Q: The target is an HTH LytTR-type domain-containing protein from Clostridia.

Target sequence: MKINIEQSSLYNEVEITIKCNSIDESLEKLISSLRLYSSTISGKKDDKVYFLRPEDVLYFDTVDEKVFIYTADSIFETSLKLYEIEERFIGTSIIRVNKSTVLNLIKIDYVSPLLNGRIQAVLQNGEKVIISRQYVSAFKKKLGF

Starting minibinder sequence: QPLTEAEAFRIFRDLREQLSEVRESGEDTERSRERARELRAALRRAWPEVEAARRRARRRRRQ

A: Every structure and outcome here is a computed prediction, not a measurement.

Q: With R44Y, would the binder hold the target more firmly?

A: No, far less firmly, by prediction. Binder R44, on helix 2, forms a salt bridge with target D64, whereas the tyrosine design has no reliable bound structure. The large, neutral side chain may fit poorly against this acidic loop.

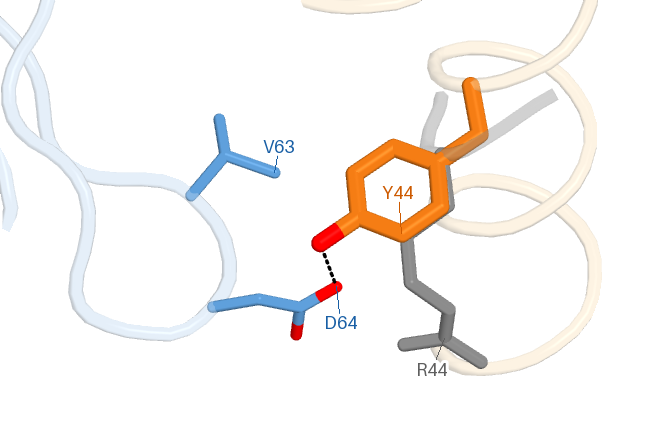
R44Y near target V63 and D64, with the old side chain gray, the new one orange and target residues blue. Dashes in these pictures mark polar contacts in a single prediction; the discussion ignores those that don't recur across predictions.

Q: Does W47Y compromise recognition of the target?

A: Yes, predicted recognition suffers. W47 on helix 2 lies against target F68, I75 and E77 and hydrogen-bonds to E77. The mutant cannot be placed with confidence, perhaps because its smaller ring covers these strands less well.

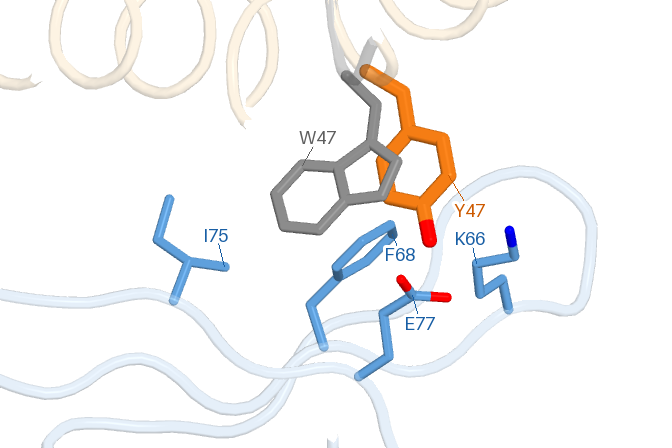
W47Y overlaid on the parent's pose, near target K66, F68, I75 and E77.

Q: Is the effect of S20Q on affinity positive, negative or null?

A: Positive, in the prediction. S20 on helix 1 only grazes target N98 and I130. Glutamine rests against target V129 and I130 and hydrogen-bonds to the backbone of K128 and I130, so its extra reach probably helps. Binder E24 also gains a hydrogen bond to target S132, while binder E17 leaves target K128 and sits near the like-charged E127. This design becomes the parent sequence.

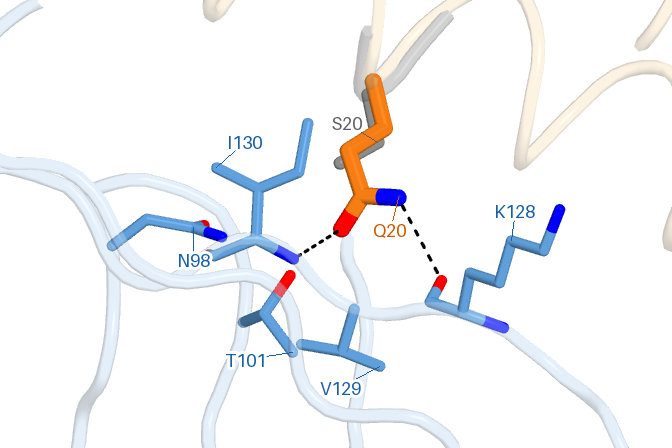
S20Q near target N98, T101, K128, V129 and I130.

Q: Could F12L weaken the interaction?

A: Yes, it is expected to weaken it greatly. F12 on helix 1 nestles against target F68, Y70 and I75, and with leucine no dependable complex emerges. This aromatic patch seems to need a broad, flat ring as well as hydrophobicity.

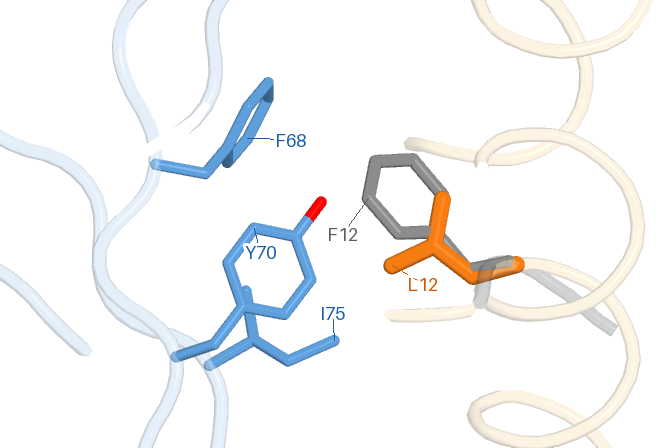
F12L overlaid on the parent's pose, near target F68, Y70 and I75.

Q: Would E51Y give the binder a firmer hold?

A: No, the predicted hold is much looser, with no clear binding position. E51 on helix 2 sits near target E77, so removing its charge might seem helpful. The contacts do not explain this loss.

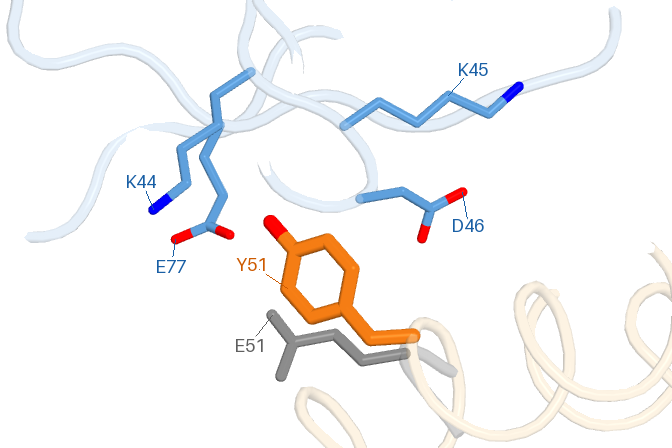
E51Y overlaid on the parent's pose, near target K44, K45, D46 and E77.

Q: Do F9R and R44P together compromise recognition?

A: Yes, severely, according to the model, which finds no convincing arrangement. In the parent sequence, F9 touches target S74 and R44 pairs with target D64. Proline cannot make that salt bridge and may distort helix 2, but neither mutation can be blamed alone.

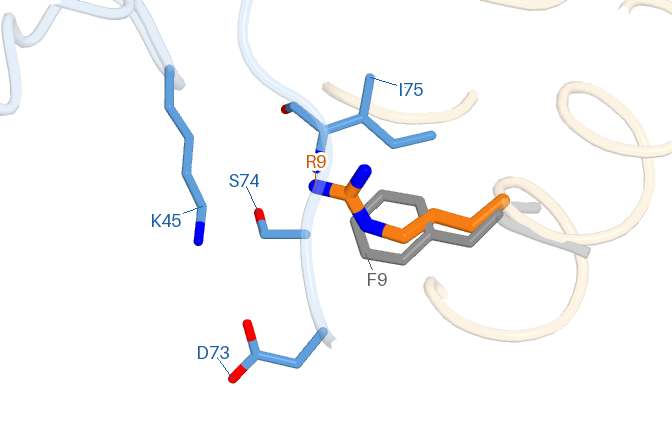
F9R overlaid on the parent's pose, near target K45, D73, S74 and I75.

Q: How does R40N affect affinity?

A: The predicted effect is strongly negative. R40 on helix 2 also forms a salt bridge with target D64, and the mutant's placement is uncertain. Short, neutral asparagine probably lacks the reach and charge to substitute.

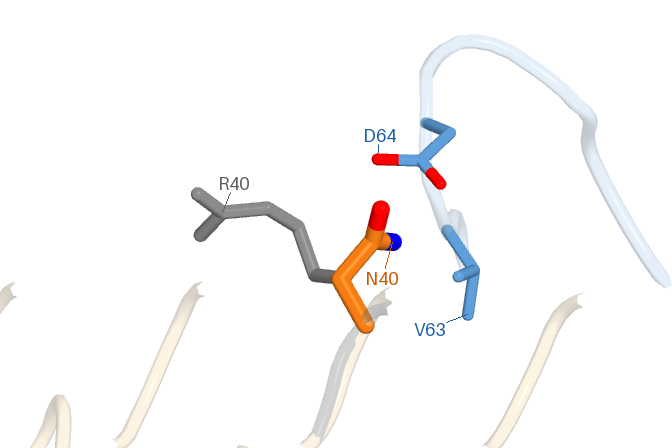
R40N overlaid on the parent's pose, near target V63 and D64.

Q: Could E24F weaken the interaction?

A: Yes, weaker binding is predicted. On helix 1, phenylalanine keeps the contact with target I130 and the backbone hydrogen bond to R118, and adds contact with N98. However, the hydrogen bond to target S132 disappears, as do those from binder R23 to target S100 and the T62 backbone. These polar links appear to outweigh the added packing.

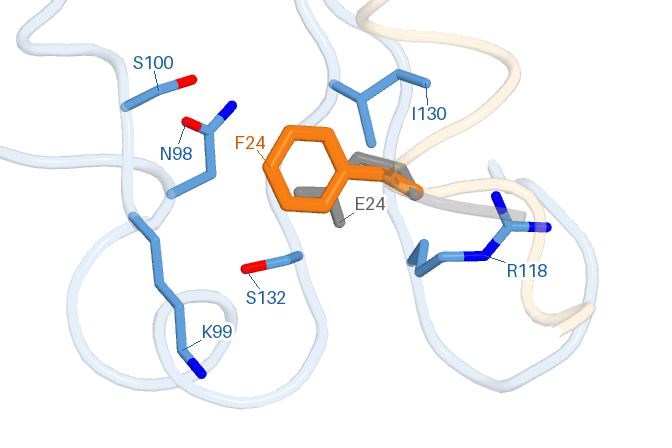
E24F near target N98, S100, R118, I130 and S132.

Q: With R13W and Q20Y, would the binder hold on more firmly?

A: No, far less firmly in the model, and its position is unresolved. Binder R13 normally forms a salt bridge with target E127, lies against Y70 and I75, and hydrogen-bonds to the backbone of T71 and S74. Binder Q20 also bonds to target backbone. Bulky rings could disrupt either network, but their effects cannot be separated.

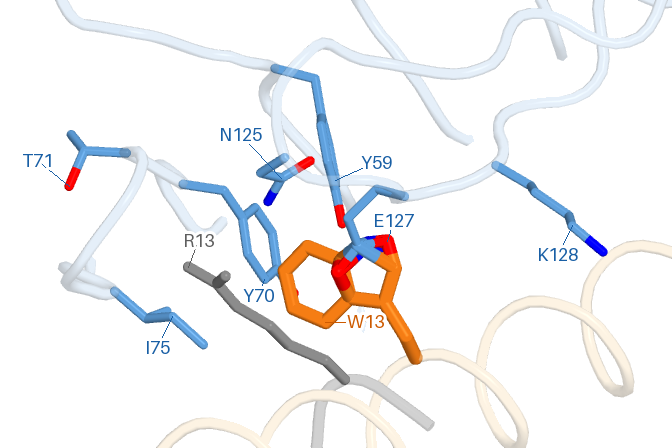
R13W near target Y59, Y70, T71, I75 and E127.

Q: Does combining E17W and R54S compromise recognition?

A: No, predicted recognition improves greatly. On helix 1, a glutamate near target E127 gives way to a tryptophan lying across target K128, V129 and I130. On helix 2, serine gives up arginine's contact with target D46 and hydrogen bonds to S74 and the I75 backbone, but still touches K45 without repelling it.

Elsewhere, binder E5 gains a salt bridge with target K45, which binder W47 now touches too. Binder Q20 trades its contacts with target K128 and V129 for a hydrogen bond to T101, and binder R13 loses its bond to target T71. Added packing and reduced repulsion plausibly help, though neither mutation can be credited alone. Both join S20Q in the parent sequence.

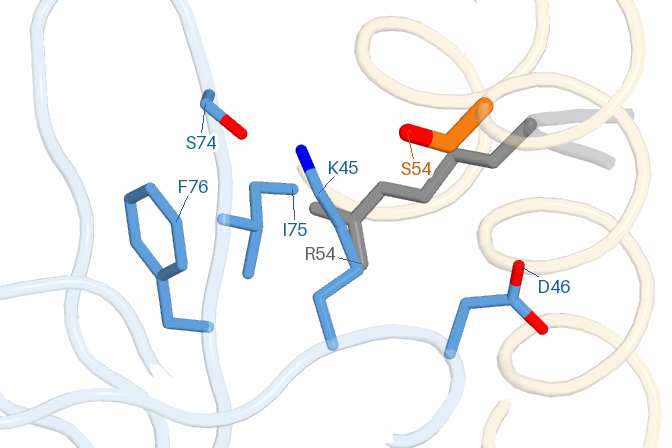
R54S near target K45, D46, S74, I75 and F76.

Q: Is the effect of Q1G with R55A positive, negative or null?

A: Null, as far as predicted affinity goes. Binder position 1, in a loop, makes no lasting target contact either way. Alanine on helix 2 removes the salt bridge from R55 to target D46, apparently at little cost.

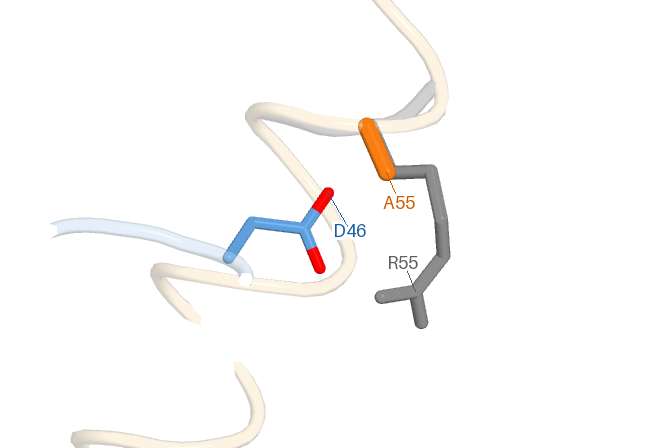
R55A near target D46.

Q: Could A6P weaken the interaction?

A: Unlikely; predicted binding stays similar. Neither residue steadily contacts the target, and proline may be tolerated this early in helix 1.

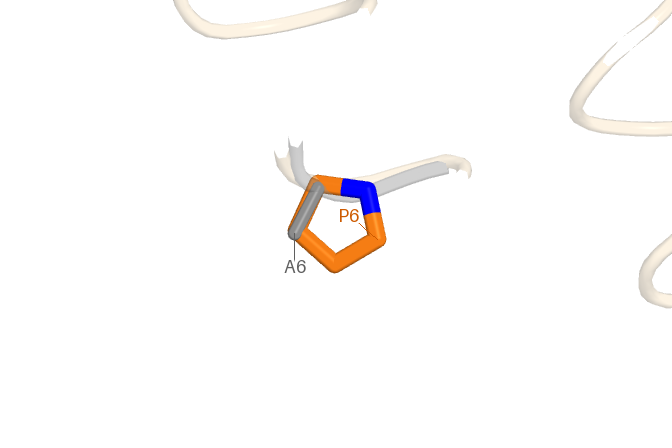
A6P, with no target residue close enough to draw.

Q: Would S32A make the hold firmer?

A: No, it is modelled as about equally firm. This helix 2 position has no persistent target contact as serine or alanine.

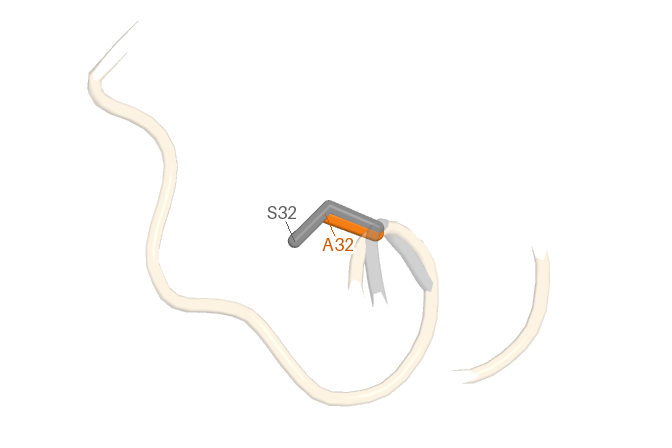
S32A, with no target residue in drawing range.

Q: Does R55A alone compromise recognition?

A: No, predicted recognition is essentially unaffected. Alanine hardly reaches target D46, which suggests that the arginine's salt bridge is dispensable, perhaps because binder R58 also pairs with that aspartate.

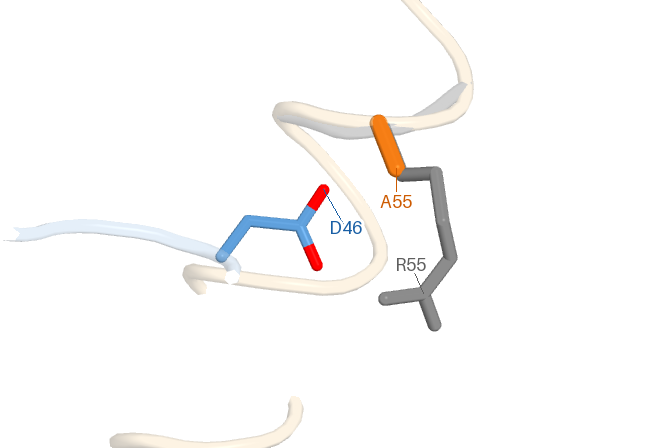
R55A beside target D46.

Q: Does R44H raise affinity, lower it or neither?

A: Neither, by prediction. Histidine replaces the salt bridge to target D64 with a hydrogen bond and leans on target V63, while binder R40 loses its packing against D64. Position 44 thus seems not to require a salt bridge. Histidine may fit where the larger tyrosine does not, although their parent sequences differ.

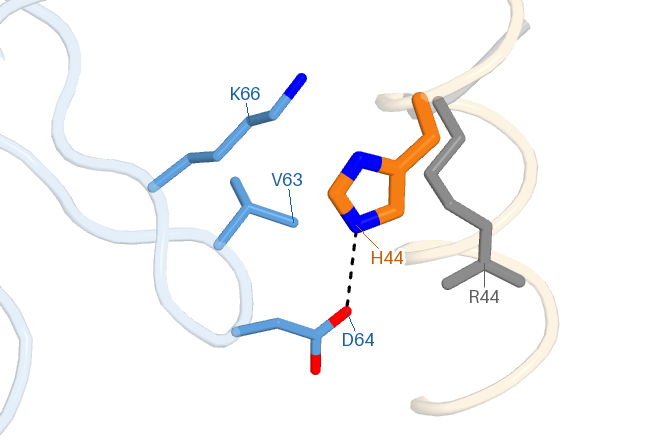
R44H near target V63, D64 and K66.

Q: Could E30P with R55A weaken the interaction?

A: Unlikely; it is expected to stay similar. Position 30 on helix 2 has no steady target contact before or after. Binder R55 again gives up its salt bridge to target D46, while binder R58 gains a hydrogen bond to target Y50.

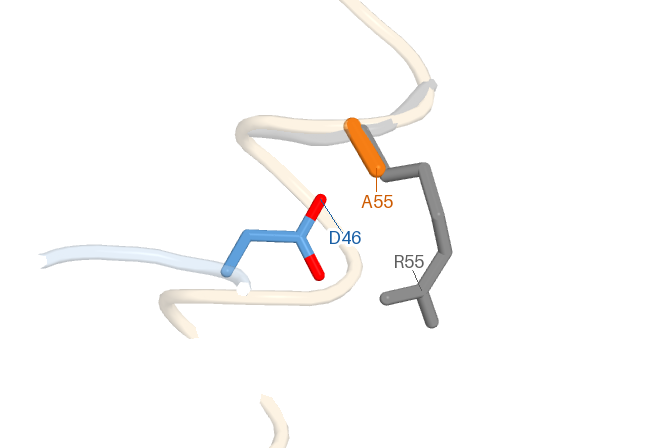
R55A shown with target D46.

Q: With F12Y and R55Y, would the binder hold more firmly?

A: No, far less firmly, and no trustworthy complex is predicted. Since binder R55 can spare its link to target D46, one suspect is the added hydroxyl at position 12, which could crowd target F68, Y70 and I75. A bulky tyrosine at binder position 55 might also interfere, so the cause remains open.

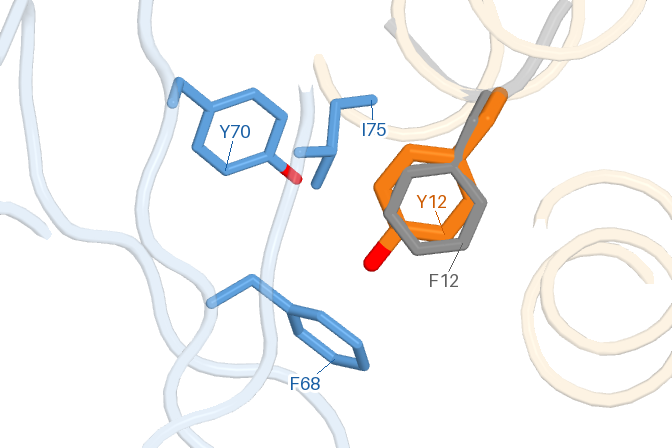
F12Y overlaid on the parent's pose, near target F68, Y70 and I75.

Q: Which design is best overall?

A: The one carrying S20Q, E17W and R54S. It is predicted to bind far better than the starting sequence, with a confidently modelled interface.

Its sequence: QPLTEAEAFRIFRDLRWQLQEVRESGEDTERSRERARELRAALRRAWPEVEAASRRARRRRRQ

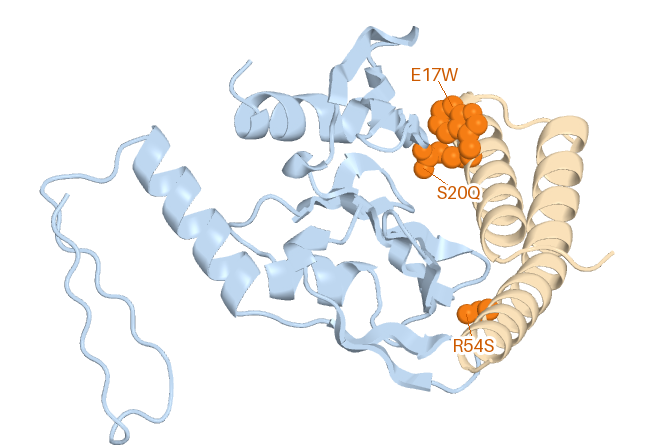
The final complex, with the target pale blue, the binder pale orange and the E17W, S20Q and R54S side chains as orange spheres.

Q: What does this target want from a binder?

A: The predictions favor an aromatic core, with binder F12 and W47 covering the target patch around F68, Y70 and I75. Around it they favor long polar side chains: Q20 reaching the backbone of target I130, E24 bonding to target S132, and R40 pairing with target D64. Binder R13 and R16 add polar contacts, though neither is tested alone. Tryptophan at 17 and serine at 54 are favored as a pair, which adds packing and removes like charges near target E127 and K45.

They disfavor leucine at binder position 12, asparagine at 40, phenylalanine at 24, and tyrosine at 44, 47 or 51, as well as the pairs F9R with R44P, R13W with Q20Y, and F12Y with R55Y. Histidine at 44, alanine at 55 and the mutations away from the interface are tolerated but bring no predicted gain.